User: The target is a DUF559 domain-containing protein from Psychrilyobacter, possibly just one domain of it: MEIINLKKAKLTKTKTKKNFTEEEKMIWNFIKDRKLYNVKFKKETEIGKYIFNFYSPEIEFGIEIDDSNHTKKYEKTREEYLDSIGVIGLRFTSSEIKNNLEETLNKIEAAVSGLKG

The starting binder is a nanobody: QVQLVESGGGPVEAGGSLRLSCAASGRTSDIRFTAWFRQAPGKEREFLSVLFRGSDSGSIADSVKGRFTMSRDPAKITVYLQMNGLKPEDTAVYYCAASSRGYLDDFDKPEAWDDWGQGTQVTVSS

A model of the two together, with the target as the first chain:
């Protein structure tokens, strides 16, 4: 009998947005179709209360584009949740992606390369 | 609860090589991530590489790509930074860092790391 880890985030089916931002397109073009280390990503994936713009279940890694100013309580709660289920995340602002695309993609590559291993 | 000790630094001529070691002790089974940073005088700590648990090779920052390689001895809890083609601008104190968290955000920022070694000085002469 397989024991299911009930603390694992519930993966939801990816929804295709009708109005993708340029920043979303830039990252997606880099990771889509297993182009980055043969890792598959899904769009708009819910992990608990959090939505990752892109998420890979096989390496439990998510990418968020988040321009919000969050409270310290929000950040602590998010960190504790993701830690409890073993999810690795990277967050970027739209400005970071727009103004520092090469650096953004390098961080994503570094994370995927290290996690795929 | 994790102690890190860097070694292998010292003076080296430009174009030379050094191999840095980071030895971990204490609750080493809890380490999920290990990284190398460096800090030149008057500068902020600069990310160099990160190694995730279960991987034998680390990712390398663009600034040192092709010259530095991060690796691990699978039989020991020792992480290495192989530095080739050293330049005077590589002069810095080199630090290893570790995290036992199940989550790592902004791994290129010093604030993401809980445990740090004391550092080892690398001085590259022209």
């Amino acid at each position: 009998m397989e024991i299911i880890n009930l603390k694992k985030a519930k993966l939801t089916k990816t929804k295709t947005k009708k109005n993708f931002t340029e920043e979303e397109k830039m990252i997606w073009n880099f990771i889509k179709d297993r182009k980055l280390y043969n890792v598959k990503f899904k769009k708009e994936t819910e992990i608990g209360k959090y939505i990752f713009n892109f998420y890979s279940p096989e390496i439990e890694f998510g990418i968020e584009i988040d321009d919000s100013n969050h409270t310290k309580k929000y950040e602590k709660t998010r960190e504790e949740y993701l830690d409890s289920i073993g999810v690795i995340g990277l967050r970027f602002t739209s400005s970071e992606i727009k103004n520092n695309l090469e650096e953004t993609l390098n961080k994503i590559e570094a994370a995927v390369s290290g996690l795929k291993g | 609860q994790v102690q890190l000790v860097e070694s292998g630094g010292g003076p080296v001529e430009a174009g030379g090589s050094l191999r840095l070691s980071c030895a971990a002790s204490g609750r080493t089974s809890d380490i999920r991530f290990t990284a190398w940073f460096r800090q030149a005088p008057g500068k902020e700590r600069e990310f160099l590489s990160v190694l995730f648990r279960g991987s034998d090779s680390g990712s390398i920052a663009d600034s040192v790509k092709g010259r530095f390689t991060m690796s691990r001895d699978p039989a020991k809890i020792t992480v290495y930074l192989q530095m080739n083609g050293l330049k005077p601008e590589d002069t810095a104190v080199y630090y290893c860092a570790a995290s036992s968290r199940g989550y790592l955000d902004d791994f290129d920022k010093p604030e993401a790391w809980d445990d740090w070694g004391q550092g080892t000085q690398v001085t590259v002469s022209s």

What is the site like?

Advisor: It spans an exposed strand, Ile88 to Arg91, and two helical stretches: one carrying Glu79 and Asp83, the other running from Glu103 to Leu115, just before the terminal Gly117. Numbering is sequential along each chain, not by an antibody scheme. All structures and binding effects here are computed, not measured. Each round tests swaps on the parent, the best design so far, which at the outset has no reliably modelled position on the target.

User: Is complex formation favoured or disfavoured by F52Y?

Advisor: Disfavoured, by prediction. This adds a hydroxyl to a CDR2 ring, but neither version docks convincingly, so no contact explains the drop.

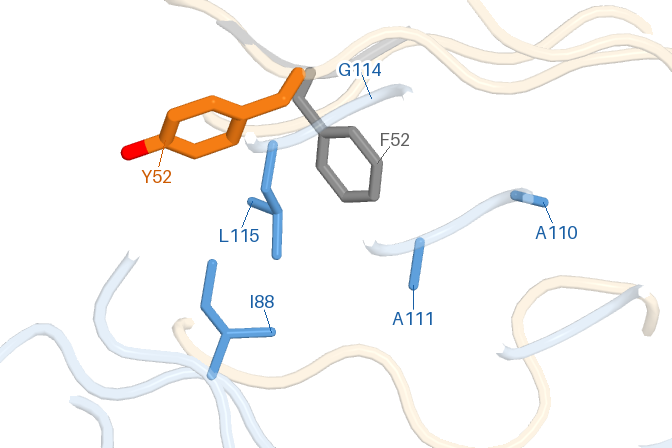
F52Y near target Ile88, Ala111 and Leu115, with the old side chain gray, the new one orange and target residues blue. Here and below, any dashes link polar atoms that lie close in one sampled model; the text counts only contacts that most of the models share.

User: Does F107E compromise binding relative to the parent?

Advisor: Yes, it is predicted to. A hydrophobic CDR3 ring becomes a negative charge, with the placement still uncertain.

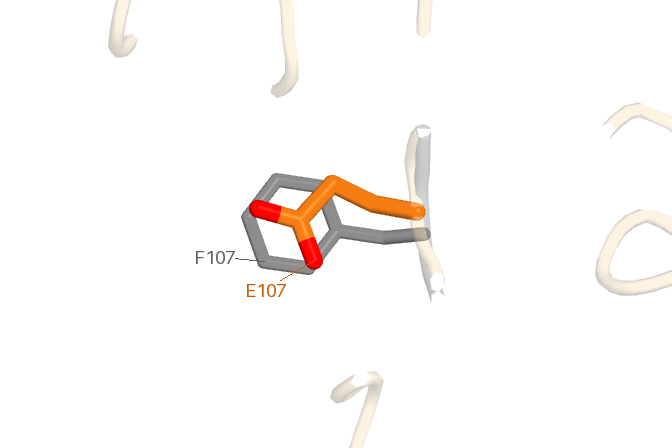
F107E, with the old binder laid onto the new pose and no target residue near enough to draw.

User: Would the F52W/G102A variant bind less well than the parent?

Advisor: Yes, less well in the model. The CDR2 ring grows and CDR3 loses a flexible glycine, but there are no dependable contacts to implicate either.

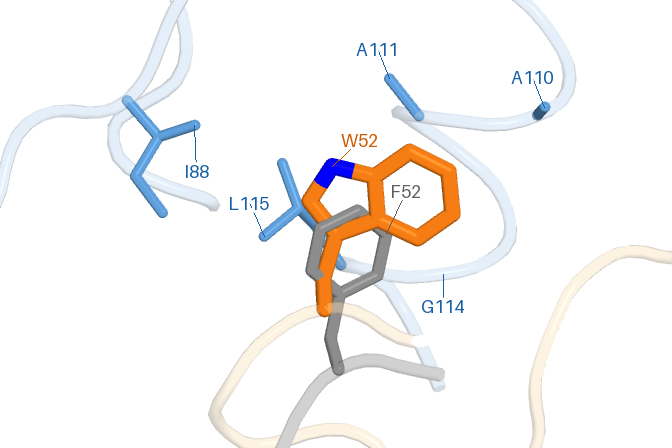
F52W beside target Ile88, Ala111 and Leu115.

User: Is the interaction likely to be reinforced by R101P/L104V?

Advisor: No, the prediction is that it is undermined. Proline and the branched valine may both restrict CDR3, though the docking is too unsettled to tell.

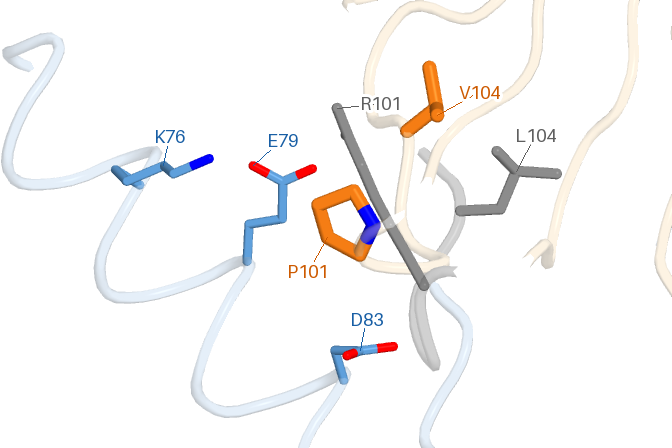
R101P/L104V with target Lys76, Glu79 and Asp83.

User: Does G102N/D105S raise, lower or preserve binding?

Advisor: It roughly preserves predicted binding. CDR3 gains an amide and loses a charge, yet still finds no definite position. The parent stays.

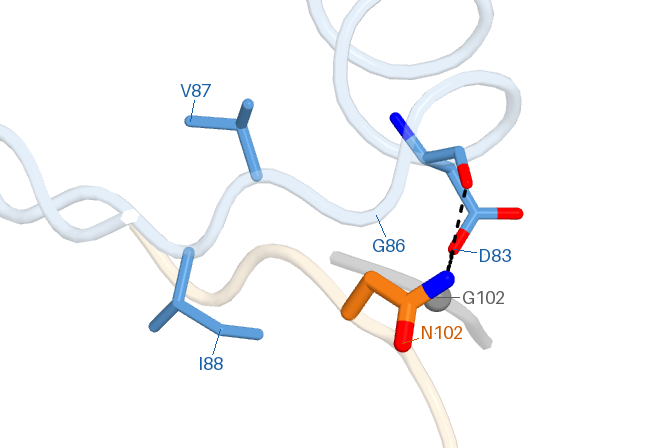
G102N near target Asp83, Val87 and Ile88.

User: Suppose F107A were introduced. What would happen?

Advisor: Binding is expected to weaken. Alanine, like glutamate, removes hydrophobic bulk here, which may matter, but no trustworthy interface shows why.

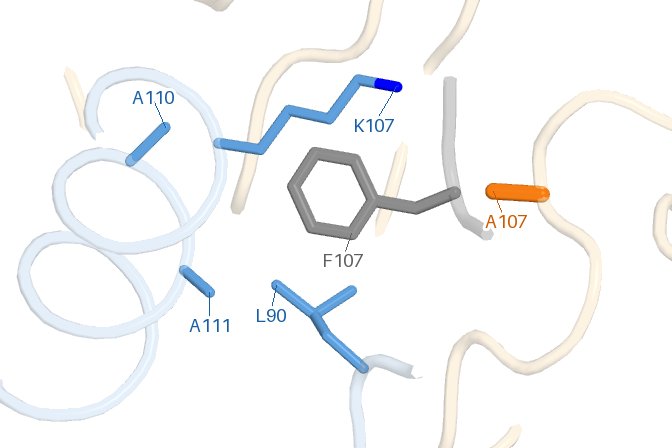
F107A with target Leu90, Lys107, Ala110 and Ala111.

User: Is complex formation favoured or disfavoured by S55L/Y103L?

Advisor: The model disfavours it. Leucines replace hydroxyl-bearing residues in CDR2 and CDR3 without settling the binder anywhere, so the cause is unclear.

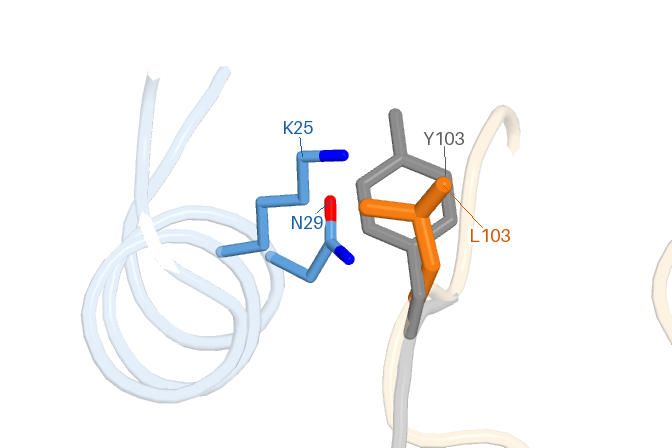
Y103L near target Lys25 and Asn29, with the old binder laid onto the new pose.

User: Does R101H/Y103Q compromise binding?

Advisor: No, it is a large predicted improvement, and becomes the parent. A defined interface now appears. Binder His101 lies against target Glu79 and hydrogen-bonds to it. Binder Gln103 nestles against Glu79 and Leu82, with hydrogen bonds to Asp83 and the backbone of Val87 and Gly89. An amide can both donate and accept hydrogen bonds, which plausibly suits this junction of helix and strand, though neither swap is tested alone.

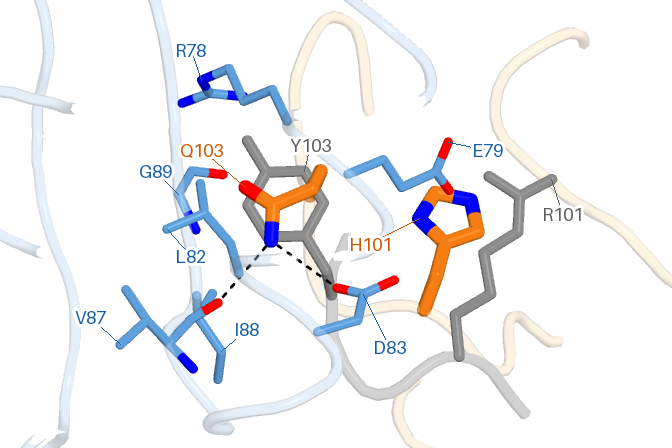
R101H/Y103Q among target Glu79, Leu82, Asp83, Val87 and Gly89.

User: Would R32H bind less well than this parent?

Advisor: Yes, predicted binding falls. Arg32 in CDR1 grazes target Asp83, Gly86 and Ile88, whereas histidine only brushes Ile88. Arginine's reach and positive charge may help near the acidic Asp83, even without a salt bridge.

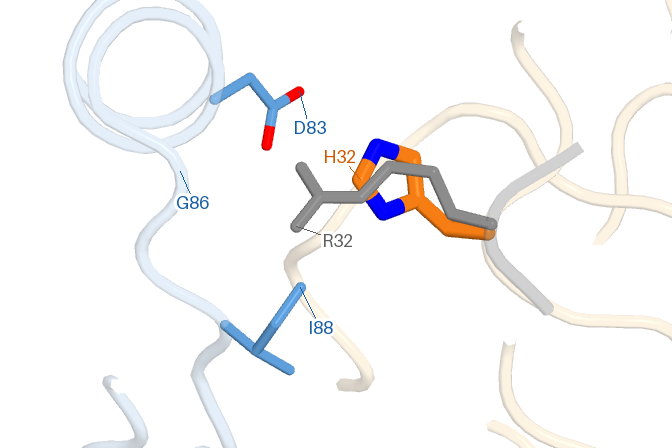
R32H with target Asp83, Gly86 and Ile88.

User: Is the interaction likely to be reinforced by L104Y/D105L/F107M?

Advisor: No, it is predicted to be severely undermined. In the parent, binder Leu104 rests on target Ile88 and pairs backbone to backbone with Gly89. Asp105 forms a salt bridge with target Arg91 and a hydrogen bond to its backbone, while Phe107 sits against Leu90, Lys107 and Ala110. The variant loses its defined placement. Leucine cannot replace that salt bridge, but any of the three swaps could contribute.

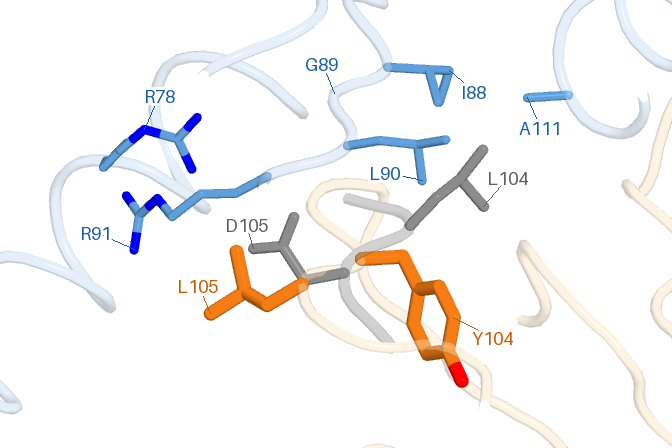
L104Y and D105L with target Ile88, Gly89, Leu90 and Arg91.

User: On the current parent, does F52Y raise, lower or preserve binding?

Advisor: It raises predicted binding and is kept. Phe52 lies against target Ala111, Gly114 and Leu115; tyrosine instead contacts Ile88 and Leu115. Binder Ser57 gains a hydrogen bond to the Gly117 backbone, framework Lys65 a salt bridge with target Glu109, and Leu104 a contact with Leu90, while Gly102 loses its backbone bond to Gly89. The benefit may come from this resettling. The same swap hurt in the first round, so its effect depends on the rest of the binder.

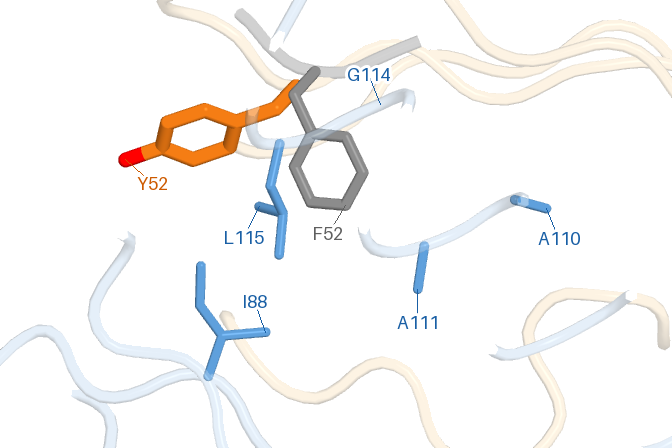
F52Y with target Ile88, Ala111, Gly114 and Leu115.

User: Suppose V50L/Y52N/F107L were introduced. What then?

Advisor: Binding is expected to improve, making this the parent. Leu50 adds target Ala111 to valine's light contacts with Ala110 and Gly114. Asn52 keeps Leu115 but leaves Ile88, and Leu107 only skims target Lys107 and Ala111, giving up phenylalanine's firmer packing. Binder Arg32 settles onto Ile88 and Gly102 regains its bond to Gly89, while Ser55 and Ser59 lose hydrogen bonds to the helix backbone. Smaller side chains may let the binder seat better on the strand, but no single swap can be credited.

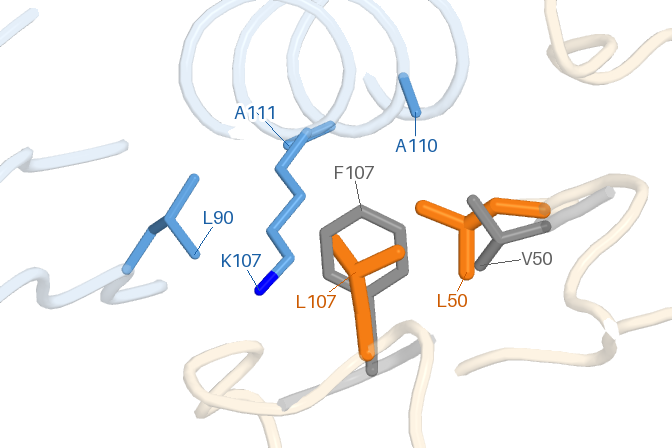
V50L and F107L with target Leu90, Lys107, Ala110 and Ala111.

User: Is complex formation favoured or disfavoured by D105S?

Advisor: Strongly disfavoured in the prediction. Asp105 grips target Arg91 through packing, a salt bridge and a backbone hydrogen bond; with the shorter, neutral serine, the binder no longer docks reliably. That points to the carboxylate as an anchor. The swap seemed harmless alongside G102N, perhaps because there was then no settled interface to lose.

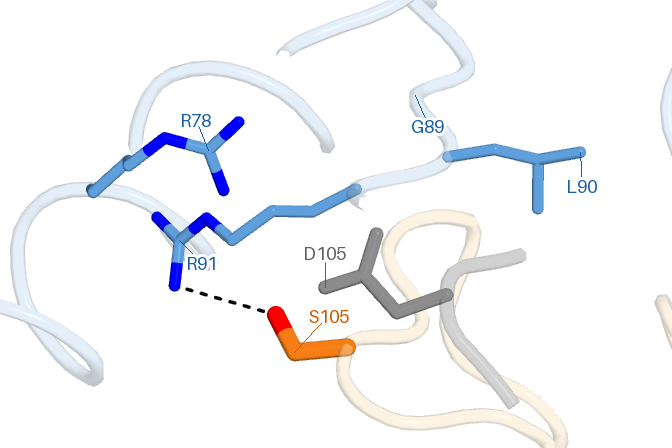
D105S with target Arg78, Gly89, Leu90 and Arg91.

User: Does S55G compromise binding?

Advisor: Yes, heavily, according to the model. Ser55 rests against target Gly117, and with glycine the whole placement becomes uncertain. So small a contact hardly explains this; glycine may also loosen CDR2.

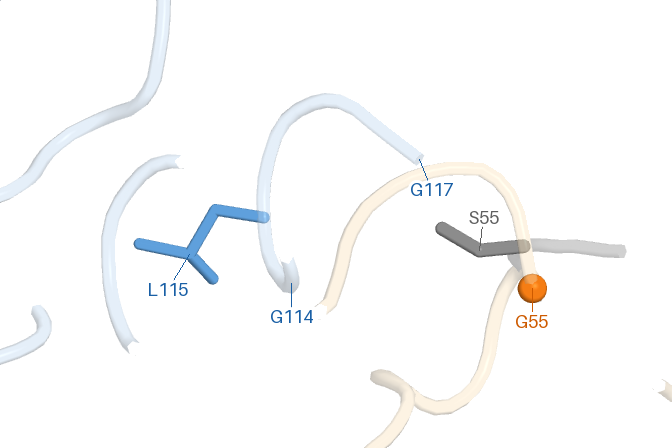
S55G near target Gly114, Leu115 and Gly117, with the variant laid onto the earlier design's pose.

User: Would L50V/N52Y bind less well than the parent?

Advisor: Yes, far less well by prediction. Val50 loses leucine's light contacts. Tyr52 leaves target Leu115 for Ala110, Ala111 and Gly114, hydrogen-bonding to the Ala111 backbone. Meanwhile binder Ser55 loses Gly117, Gln103 its hydrogen bond to Arg78, and Leu104 its contact with Ala111. The ring's new contacts apparently come at its neighbours' expense. Val50 and Tyr52 did well alongside Phe107, so these three positions probably work as a set.

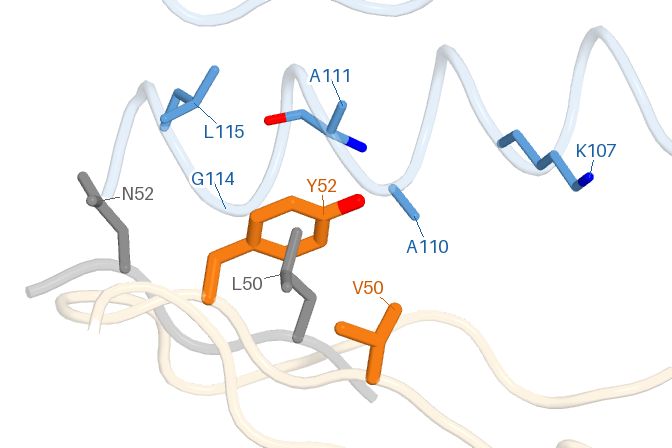
L50V/N52Y with target Ala110, Ala111, Gly114 and Leu115.

User: Is the interaction likely to be reinforced by R32H/D105S?

Advisor: No, it is predicted to be greatly undermined. His32 retains arginine's contact with target Ile88, but Ser105 merely rests on Arg91, without the salt bridge or backbone hydrogen bond. The binder shifts: Phe33 moves from Leu115 to Leu90, Phe47 and Leu50 meet target Lys107, and Asn52 and Ser55 lose Leu115 and Gly117. Given its effect alone, D105S could account for much of the loss.

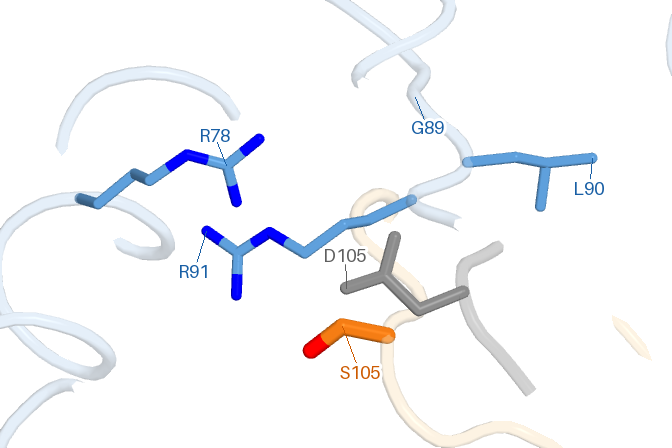
D105S beside target Arg78, Gly89, Leu90 and Arg91.

User: Which design comes out best, and what does this target want?

Advisor: The best carries V50L/F52N/R101H/Y103Q/F107L: QVQLVESGGGPVEAGGSLRLSCAASGRTSDIRFTAWFRQAPGKEREFLSLLNRGSDSGSIADSVKGRFTMSRDPAKITVYLQMNGLKPEDTAVYYCAASSHGQLDDLDKPEAWDDWGQGTQVTVSS

It is predicted to bind far better than the start, with moderate confidence in the interface.

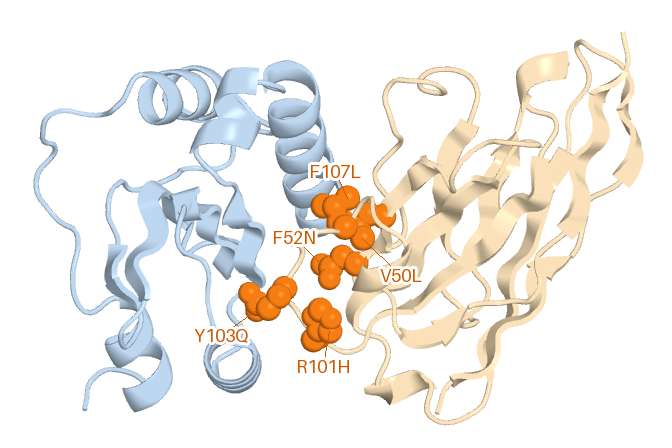
The final complex, target pale blue and binder pale orange, with side chains that differ from the start as orange spheres.

The predictions favour a CDR3 lying along the target's exposed strand, with binder Gly102 and Leu104 bonding backbone to backbone with Gly89, and the leucine covering Ile88 and Ala111. They favour an amide at 103 to hydrogen-bond with Arg78, Asp83 and the nearby backbone, together with His101 against Glu79. The clearest preference is for aspartate at 105, facing Arg91.

Around this core, they favour binder Arg32 and Phe33 over Ile88, Asn52 on Leu115 in company with Leu50 and Leu107, and Ser55 and Ser57 at Gly117. Binder Lys65 and Asp108 add salt bridges to target Glu109 and Lys107, although like charges remain close to both.

They argue against removing the charge at 105, glycine at 55, histidine at 32, and restoring Val50 and Tyr52 once position 107 is leucine.